# An antibody Fv against an Oscillospiraceae anti-sigma factor antagonist

The target is an anti-sigma factor antagonist from an Oscillospiraceae bacterium.

Target sequence (residues unprefixed): MKMQKDVTFSENEKTLIAYIKCDIDHHTARRMREKIDSELFLKKPQLLIIDFSDVGFMDSSGLGLILGRVERATALRASVRVVGLSPTLMKLVRLAGIERVPNLSVSK

Starting Fv (heavy chain H: and light chain L:, each numbered sequentially): VH: EVQLVESGGGLVQPGGSLRLSCAASGFTFSHRYMTWVRQAPGKGLEWVSVIRSSGYTYYADSVKGRFTISRHNSKNTLFLQMNSLRAEDTAVYYCARGGTTGEFAVWGQGTTVTVSS VL: DIQMTQSPSSLSASVGDRVTITCRASQSVLFFLNWYQQKPGKAPKLLIFATNFLETGAPSRFSGSGSGTDFTLTISSLQPEDFATYYCQQSLEGYLLTFGQGTKLEIK

Modelled complex:
Amino acid sequence: MKMQKDVTFSENEKTLIAYIKCDIDHHTARRMREKIDSELFLKKPQLLIIDFSDVGFMDSSGLGLILGRVERATALRASVRVVGLSPTLMKLVRLAGIERVPNLSVSK
Amino acid sequence: EVQLVESGGGLVQPGGSLRLSCAASGFTFSHRYMTWVRQAPGKGLEWVSVIRSSGYTYYADSVKGRFTISRHNSKNTLFLQMNSLRAEDTAVYYCARGGTTGEFAVWGQGTTVTVSS
Amino acid sequence: DIQMTQSPSSLSASVGDRVTITCRASQSVLFFLNWYQQKPGKAPKLLIFATNFLETGAPSRFSGSGSGTDFTLTISSLQPEDFATYYCQQSLEGYLLTFGQGTKLEIK
């Protein structure tokens, strides 16, 4: 059984939304990273939104996914917003200090 | 309300096989990752295997190649196929439902596997 | 593998005591550290997850602290039902989870 729906996208002319559709670990994060980077390059949005509403599990690879996307988006002159974090994931992101990273906002 | 019930434990000789089942209820099974954790008599907890909602599976080195985790989502059932069993596999086997950051808040009662001549 | 070492392996304490159990990881696990209580013949019970988040239904006398490699579980005022074995568990990367060897807490 192959897993082809790990991240899906929607967009308007200025915003790209990446909807995370499965658990985040080192294997899925690599695929998500590749797909998000491709969309960033193709669409060149002003804002990348990463939506965690459907994320049931995240290990340290999820923190890396966020930080790496901030670096990539910054290089393409876009900002990043993370939304949809569960209370547990919000706590983890805050403990890790990720919300203090420039060019990133974290909201519910 | 949320329940996990293991079954399939028993006595088996070294080199034998056994298949454990875990019946889940009270939650959307297909959306959650599931794990097996074992505990040898008088010893601590040892993670065995996990199956993600994405379908990816992972194993502890001590069981890799001998055990296979699987799930049947429409039947709300988690499985552990144990082959080439050894004496050191003797343990209580728990199934558990995974949480957001790799913690386990919901556990079954355990099923006992004894590997002995 | 990330080795998790608990200290002490066992301890004796009296009802009302403040008890501290430590857990040390062989490498940083960031904040991916969970604590369990287990009584004989029973499944483990989650107390603390993500370092210091109290599980729903766990008594408020339990607290967690730490980061990186050094973590502490504290019981502020020991109760009779707290005599049990306690385990820490790291979940830094979702493909390799490890537990500490356990700390047995006995009545003095």
């Amino acid at each position: 059984m192959k897993m082809q729906k790990d991240v899906t996208f929607s967009e308007n002319e200025k915003t790209l939304i990446a909807y995370i559709k499965c658990d985040i670990d080192h294997h899925t994060a690599r695929r998500m990273r590749e797909k998000i980077d491709s969309e960033l390059f193709l669409k060149k949005p002003q804002l990348l939104i990463i939506d965690f509403s459907d994320v049931g599990f995240m290990d340290s690879s999820g923190l890396g996914l966020i930080l790496g996307r901030v670096e990539r988006a910054t290089a393409l002159r876009a900002s990043v917003r993370v939304v949809g974090l569960s209370p547990t994931l919000m706590k983890l992101v805050r403990l890790a200090g990720i919300e203090r990273v420039p060019n990133l906002s974290v909201s519910k | 309300e949320v329940q996990l019930v293991e079954s399939g434990g028993g006595l088996v000789q070294p080199g034998g096989s056994l298949r454990l089942s875990c019946a889940a209820s009270g939650f959307t099974f297909s959306h959650r990752y599931m794990t097996w954790v074992r505990q040898a008599p008088g010893k601590g907890l040892e993670w065995v295997s996990v199956i993600r909602s994405s379908g990816y599976t992972y194993y502890a080195d001590s069981v890799k190649g001998r055990f296979t985790i699987s799930r049947h989502n429409s039947k709300n059932t988690l499985f552990l196929q144990m082959n080439s069993l050894r004496a050191e596999d003797t343990a209580v086997y728990y199934c558990a439902r995974g949480g957001t950051t790799g913690e386990f808040a919901v556990w079954g009662q355990g099923t006992t596997v004894t590997v002995s001549s | 593998d990330i080795q998790m070492t608990q200290s002490p392996s066992s301890l004796s304490a009296s009802v009302g005591d403040r008890v501290t159990i430590t857990c040390r990881a062989s490498q940083s696990v960031l904040f991916f550290l969970n604590w369990y209580q287990q009584k004989p013949g029973k499944a483990p019970k989650l107390l603390i997850f993500a370092t210091n988040f109290l599980e729903t239904g766990a008594p408020s006398r339990f607290s967690g602290s730490g980061s990186g490699t050094d973590f502490t579980l504290t019981i502020s005022s020991l109760q009779p039902e707290d005599f049990a074995t306690y385990y820490c568990q790291q979940s830094l990367e979702g493909y390799l989870l490890t537990f500490g060897q356990g700390t047995k807490l006995e009545i003095k």

All structures and binding changes here are computed predictions, not laboratory measurements.

## Round 1: H:Ser54 to Arg

Mutating H:Ser54 to Arg in CDR-H2 leaves predicted binding about the same, so the starting design remains the reference. Serine only grazes Met3 and Thr28. The longer, positively charged arginine forms a salt bridge with Asp6, hydrogen bonds to the backbone of Gln4 and Lys5, and rests on Cys22. Meanwhile H:Ser53 loses its hydrogen bond to Asp23, which may offset these gains.

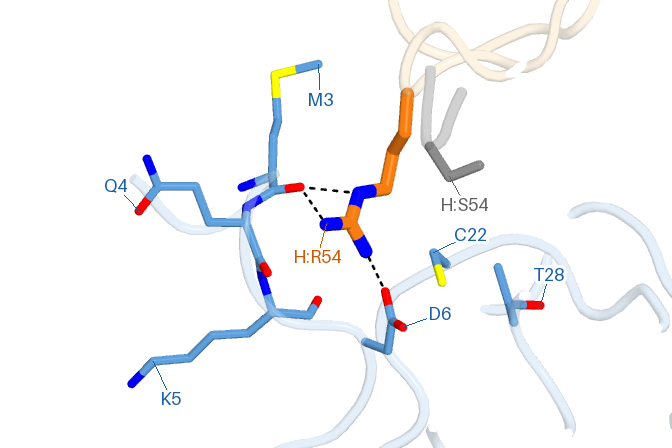
H:Ser54 to Arg beside Gln4, Lys5, Asp6 and Cys22, with the old side chain gray, the new one orange and target residues blue. Only one of the repeated predictions is pictured each time, with dashes for its possible hydrogen bonds; a bond that most other predictions lack is treated as absent in the text.

## Round 2: L:Gly94 to Glu

With L:Gly94 changed to Glu in CDR-L3, predicted binding is far weaker. The glycine backbone hydrogen bonds to Asp59, whereas the mutant cannot be placed reliably on the target. A carboxylate may be repelled by Asp59, or the loop may need a conformation that favors glycine.

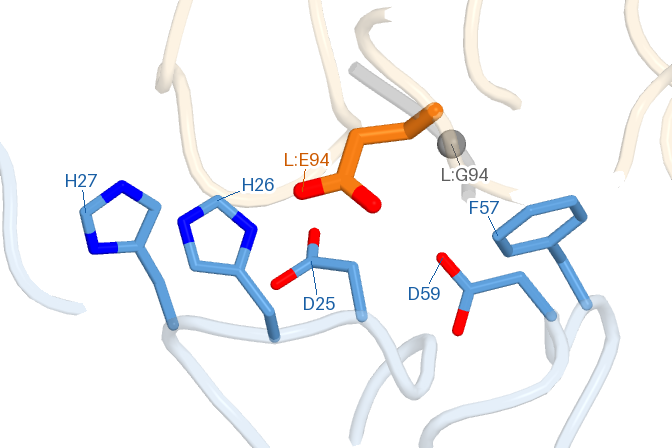
L:Gly94 to Glu, shown with Asp25, His26, Phe57 and Asp59.

## Round 3: L:Phe53 to Tyr

Replacing L:Phe53 with Tyr in CDR-L2 makes little difference to predicted binding, and the reference stands. Phenylalanine lies against Thr88 and Lys91 on a target helix, while tyrosine keeps only Lys91. Elsewhere, H:Tyr58 gains a hydrogen bond to His27. The added hydroxyl appears to be tolerated without benefit.

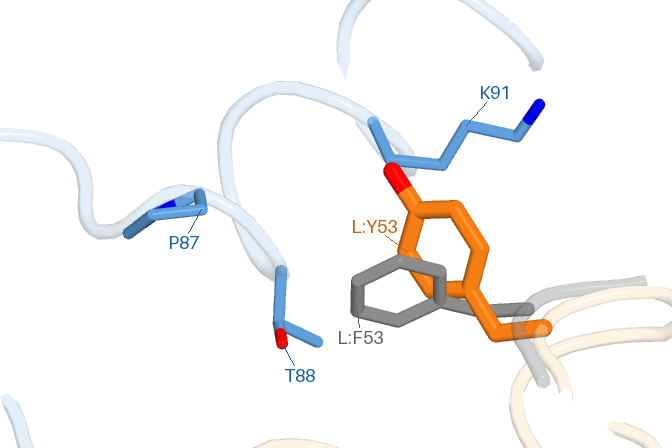
L:Phe53 to Tyr near Pro87, Thr88 and Lys91.

## Round 4: H:Gly102 to Leu

The mutation H:Gly102 to Leu in CDR-H3 sharply weakens predicted binding. Glycine makes only glancing contact with Phe57, and the leucine variant has no dependable binding mode. A sparse contact need not mean spare room: leucine may crowd the interface or distort the loop.

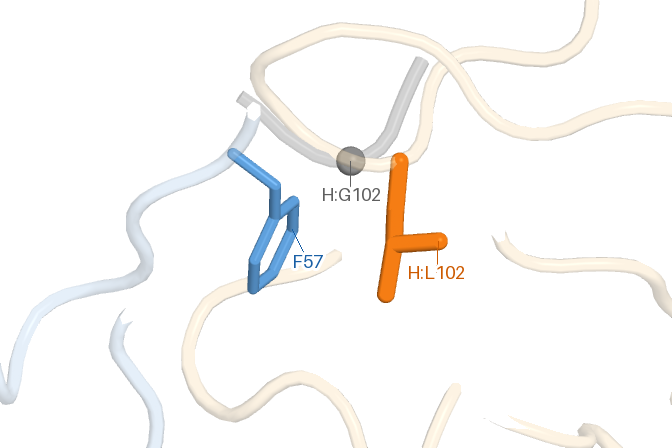
H:Gly102 to Leu next to Phe57.

## Round 5: H:Thr101 to Ile

When H:Thr101 becomes Ile in CDR-H3, predicted binding is stronger, and this design becomes the reference. Threonine brushes Phe57, Met58, Thr88, Leu89 and Leu92, whereas isoleucine settles against Thr88. It keeps threonine's branched shape without the hydroxyl, which probably suits these largely nonpolar surroundings. The gain comes even though L:Asn52 loses its hydrogen bond to Lys91 and L:Phe53 its packing on Thr88.

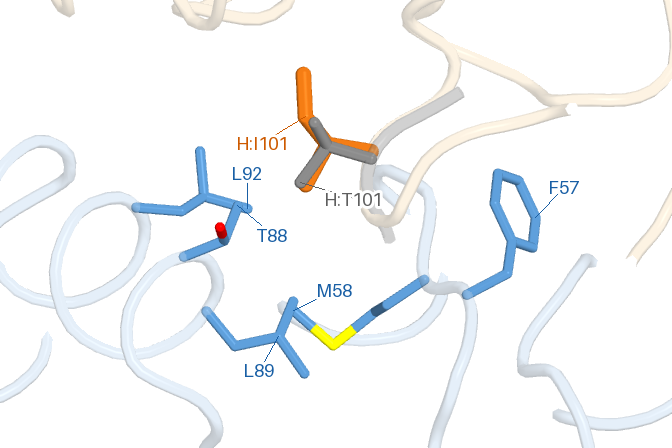
H:Thr101 to Ile among Phe57, Met58, Thr88, Leu89 and Leu92.

## Round 6: H:Ser54 to Arg and L:Phe31 to Val

Together, H:Ser54 to Arg and L:Phe31 to Val strengthen predicted binding, and both are carried forward. Where serine had no lasting contact, arginine pairs with Asp6, hydrogen bonds to the Lys5 backbone and lies along Gln4 and Cys22. H:Ser53 again loses its bond to Asp23. In CDR-L1, the smaller valine keeps the phenylalanine's contact with Leu95 but gives up Ala96.

Arginine alone was neutral in round 1, but that design lacked H:Ile101, and valine is not tested alone. Neither mutation can therefore take the credit.

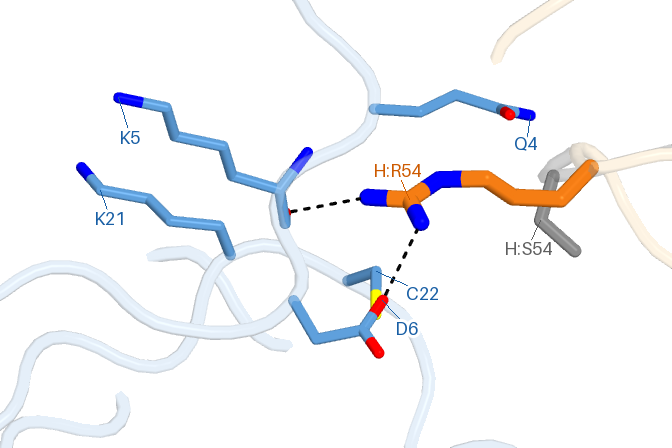
H:Ser54 to Arg with Gln4, Lys5, Asp6, Lys21 and Cys22.

## Round 7: L:Thr51 to Met

Predicted binding hardly moves when L:Thr51 is mutated to Met in CDR-L2, so threonine stays. Both residues only skim Leu95, suggesting that the longer side chain finds no useful surface to cover.

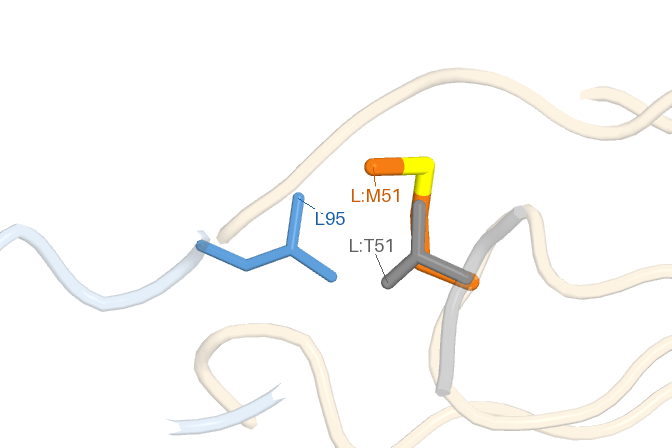
L:Thr51 to Met near Leu95.

## Round 8: L:Phe53 to Val

Changing L:Phe53 to Val leaves predicted binding essentially level, and the mutation is not kept. In this reference the ring touches Lys91 and Leu95, while valine reaches only Lys91. H:Arg54 also loses its bond to the Lys5 backbone. An aromatic ring seems dispensable here.

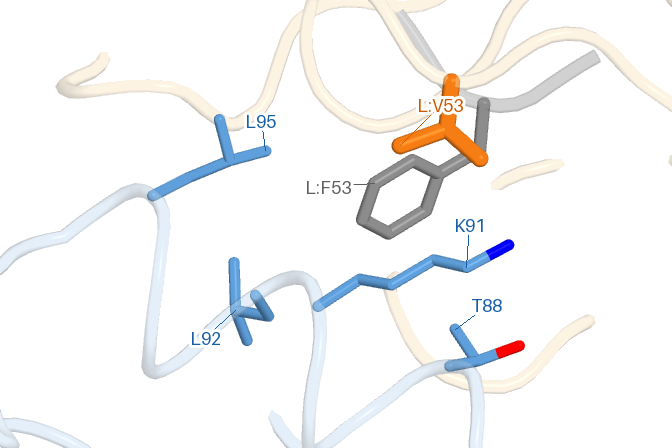
L:Phe53 to Val with Thr88, Lys91, Leu92 and Leu95.

## Round 9: H:Gly99 to Leu

For H:Gly99 to Leu in CDR-H3, predicted binding is much weaker. Glycine lightly touches Gly56 and Phe57, and the mutant yields no trustworthy complex. One possibility is that leucine disturbs the loop and displaces neighboring H:Thr100, whose backbone hydrogen bonds to that of Met58.

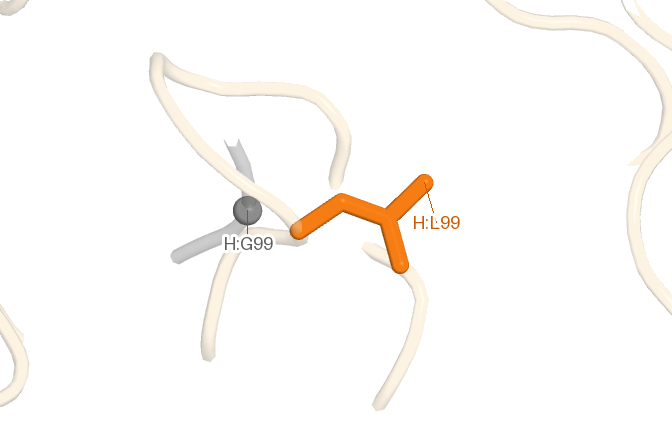
H:Gly99 to Leu, with the variant laid onto the earlier design's pose and no target residue close enough to draw.

## Round 10: H:Tyr56 to Arg

Mutating H:Tyr56 to Arg in CDR-H2 gives stronger predicted binding and a new reference. Tyrosine rests on His27 and hydrogen bonds to Arg31. Arginine keeps the His27 packing and hydrogen bonds to that residue instead. It also brings a positive charge close to Arg31, which would normally be unfavorable. The new bond may outweigh the repulsion, but the contacts do not fully explain the gain.

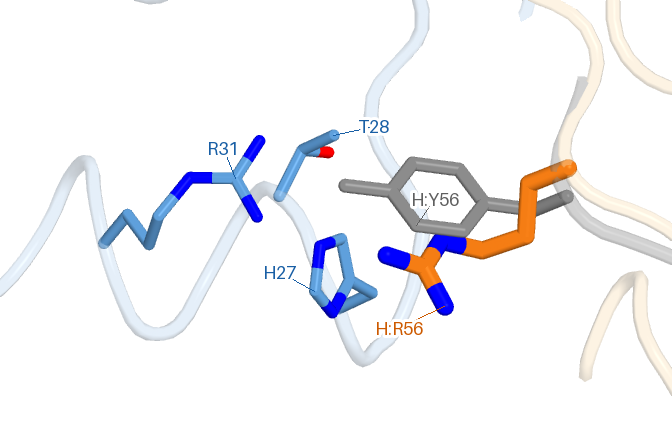
H:Tyr56 to Arg beside His27, Thr28 and Arg31.

## Round 11: L:Phe53 to Tyr

On the current reference, L:Phe53 to Tyr produces no appreciable change in predicted binding, and phenylalanine is retained. Phenylalanine here contacts Lys91 alone. Tyrosine adds packing on Leu95 and a hydrogen bond to the Lys91 backbone. As rounds 3 and 8 also suggest, contacts at this position can come and go with little consequence.

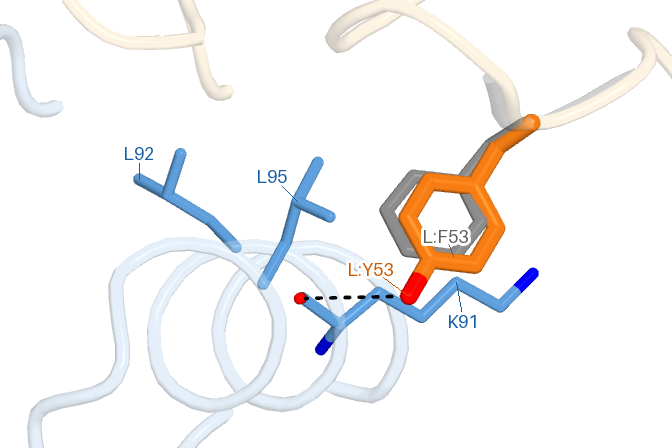
L:Phe53 to Tyr with Lys91, Leu92 and Leu95.

## Round 12: H:Ile101 to Phe

Predicted binding falls steeply with H:Ile101 to Phe. Isoleucine sits against Thr88, but the phenylalanine variant finds no convincing placement. Since threonine is accommodated and isoleucine preferred, the site probably favors a compact nonpolar group and cannot fit a rigid ring.

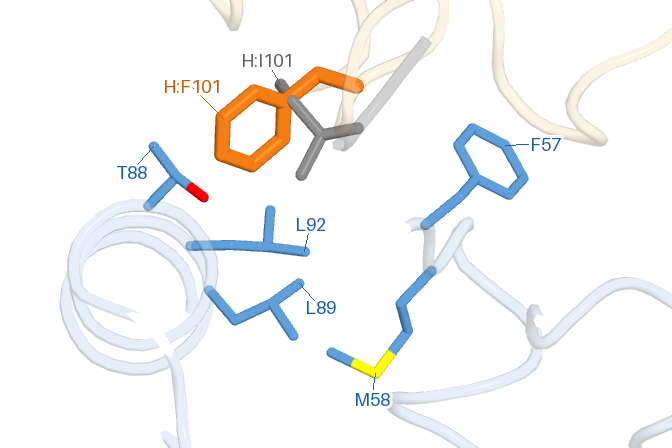
H:Ile101 to Phe among Phe57, Met58, Thr88, Leu89 and Leu92.

## Round 13: H:Ser53 to Asn and H:Gly102 to Tyr

Combining H:Ser53 to Asn with H:Gly102 to Tyr makes predicted binding far weaker. Serine only grazes Asp23, whereas asparagine hydrogen bonds to it and touches Phe57. Tyrosine extends glycine's faint Phe57 contact into packing on Phe57, Met58 and Asp59. H:Arg52 gains packing on Asp25, and H:Arg54 loses its Lys5 backbone bond.

These mostly richer contacts do not explain the decline. Round 4 casts suspicion on bulk at H:102, but the two mutations are not separated here.

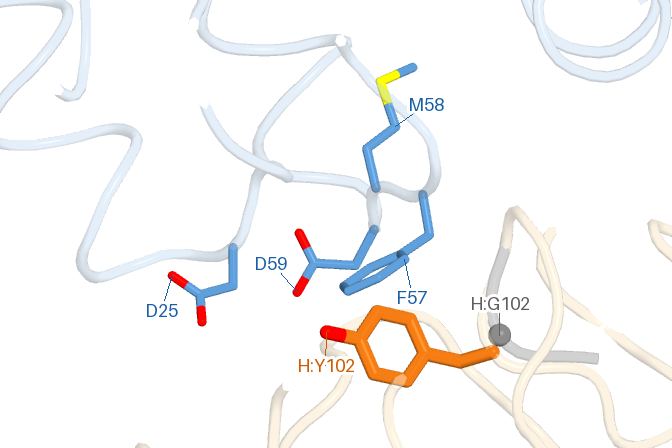
H:Gly102 to Tyr with Asp25, Phe57, Met58 and Asp59.

## Round 14: H:Thr100 to Phe

Substituting H:Thr100 with Phe in CDR-H3 greatly weakens predicted binding. Phenylalanine preserves threonine's backbone bond to Met58 and its packing on Thr88 and Leu89, and also reaches Gly56 and Ser86. H:Arg52 gains contact with Asp23, and framework residue L:Phe49 with Lys91. Nothing in these contacts accounts for the loss, though the ring may strain a closely fitted loop.

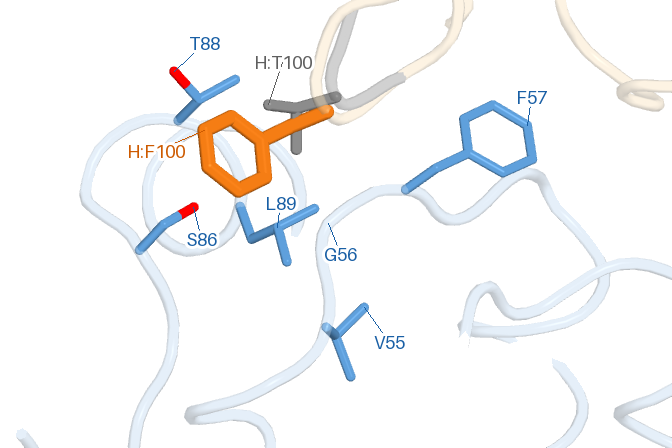
H:Thr100 to Phe with Gly56, Phe57, Ser86, Thr88 and Leu89.

## Round 15: L:Leu30 to Phe

With L:Leu30 mutated to Phe in CDR-L1, predicted binding is comparable, so the reference is unchanged. Leucine skims Ser60 and Leu63, while the ring lies against Leu63 and Ala96. H:Arg52 also picks up contact with Asp23. There appears to be room for a larger hydrophobic group, but little reward for it.

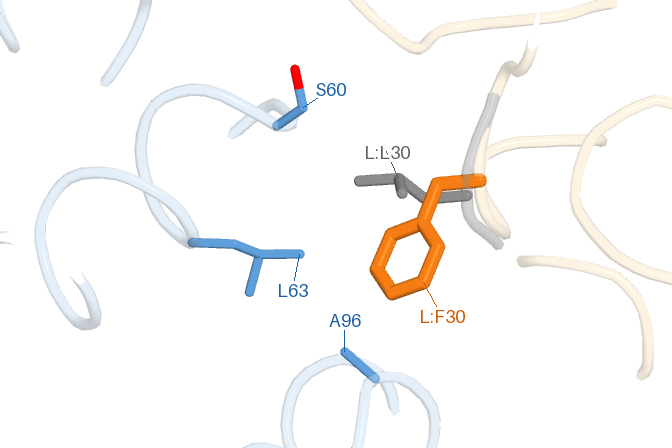
L:Leu30 to Phe near Ser60, Leu63 and Ala96.

## Round 16: L:Leu92 to Pro and L:Tyr95 to His

The CDR-L3 pair L:Leu92 to Pro and L:Tyr95 to His leaves predicted binding weaker. Proline maintains the backbone hydrogen bonds to Ser60 but loses leucine's packing on it. Tyrosine rests on His26, whereas histidine makes no persistent target contact. Either loss of packing, or proline's constraint on the loop, could be responsible.

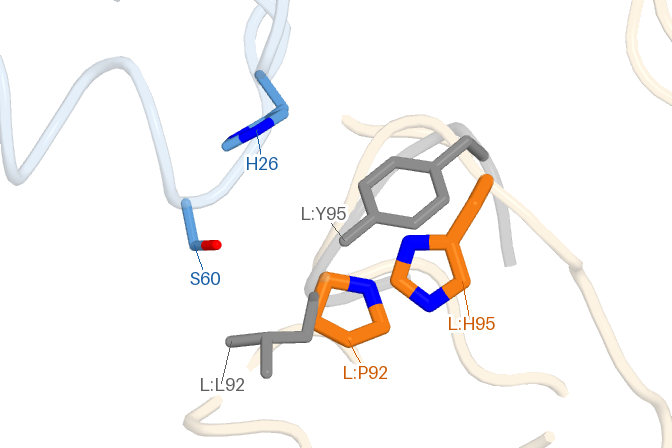
L:Leu92 to Pro and L:Tyr95 to His, shown with Ser60 and His26.

## Round 17: L:Asn52 to Met

After L:Asn52 is changed to Met in CDR-L2, predicted binding is stronger, and the variant becomes the reference. Both side chains lie against Leu95, so the contacts alone do not distinguish them. Asparagine's bond to Lys91 was lost in round 5, and a flexible nonpolar side chain is plausibly a better partner for leucine than a polar amide.

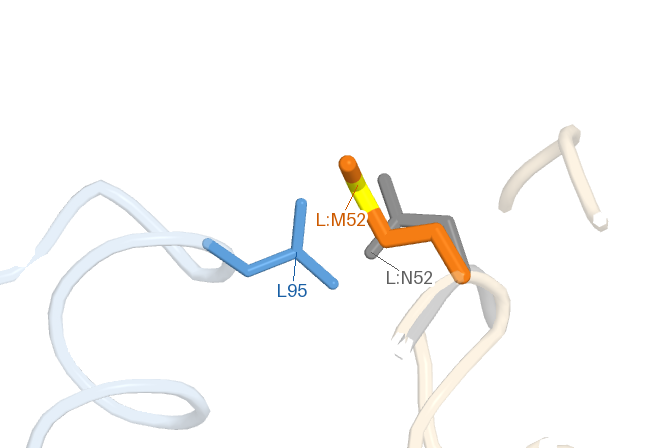
L:Asn52 to Met beside Leu95.

## The final design

The best design is that of round 17, carrying H:Ser54 to Arg, H:Tyr56 to Arg, H:Thr101 to Ile, L:Phe31 to Val and L:Asn52 to Met. Its predicted binding is far stronger than that of the starting Fv, and its interface is modelled with confidence.

Final sequence: VH: EVQLVESGGGLVQPGGSLRLSCAASGFTFSHRYMTWVRQAPGKGLEWVSVIRSRGRTYYADSVKGRFTISRHNSKNTLFLQMNSLRAEDTAVYYCARGGTIGEFAVWGQGTTVTVSS VL: DIQMTQSPSSLSASVGDRVTITCRASQSVLVFLNWYQQKPGKAPKLLIFATMFLETGAPSRFSGSGSGTDFTLTISSLQPEDFATYYCQQSLEGYLLTFGQGTKLEIK

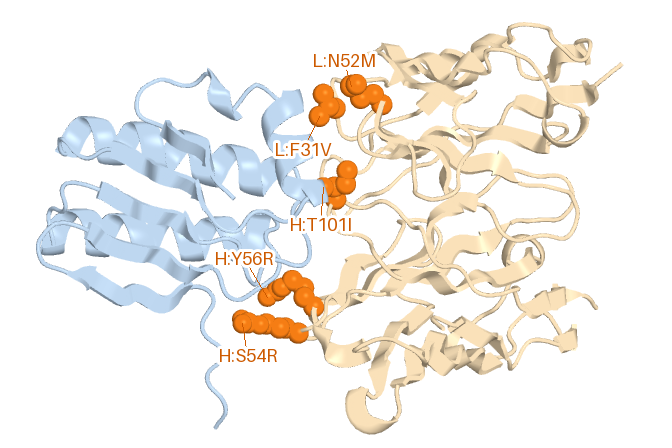
The whole final complex, with the target pale blue, the binder pale orange and side chains that differ from the start as orange spheres.

## What the target asks of a binder

Along the target helix from Thr88 to Leu95, the predictions favor nonpolar side chains of moderate size: H:Ile101 against Thr88 and Leu92, and L:Met52 against Leu95. L:Val31 also covers Leu95, though its own contribution is unresolved.

On the polar side they favor arginines in CDR-H2. H:Arg56 bonds to His27, and H:Arg52, never mutated, pairs with Asp25. H:Arg54 pairs with Asp6 and bonds to nearby backbone, but accompanies a gain only in combination.

Between these regions, the modelled interface rests on backbone hydrogen bonds from H:Thr100 to Met58, L:Gly94 to Asp59 and L:Leu92 to Ser60. Aromatic residues surround them, with H:Tyr33 on Phe57, H:Tyr58 and L:Tyr95 on His26, and L:Phe32 across Asp59, Ser60, Leu63 and Leu92. Of these rings only L:Tyr95 is varied, and only within a pair.

The substitutions tried at L:30, L:51 and L:53 make little difference. The predictions instead favor keeping glycine at H:99, H:102 and L:94, leaving L:Leu92 and L:Tyr95 in place, and avoiding aromatic bulk at H:100 and H:101, even where it adds contacts.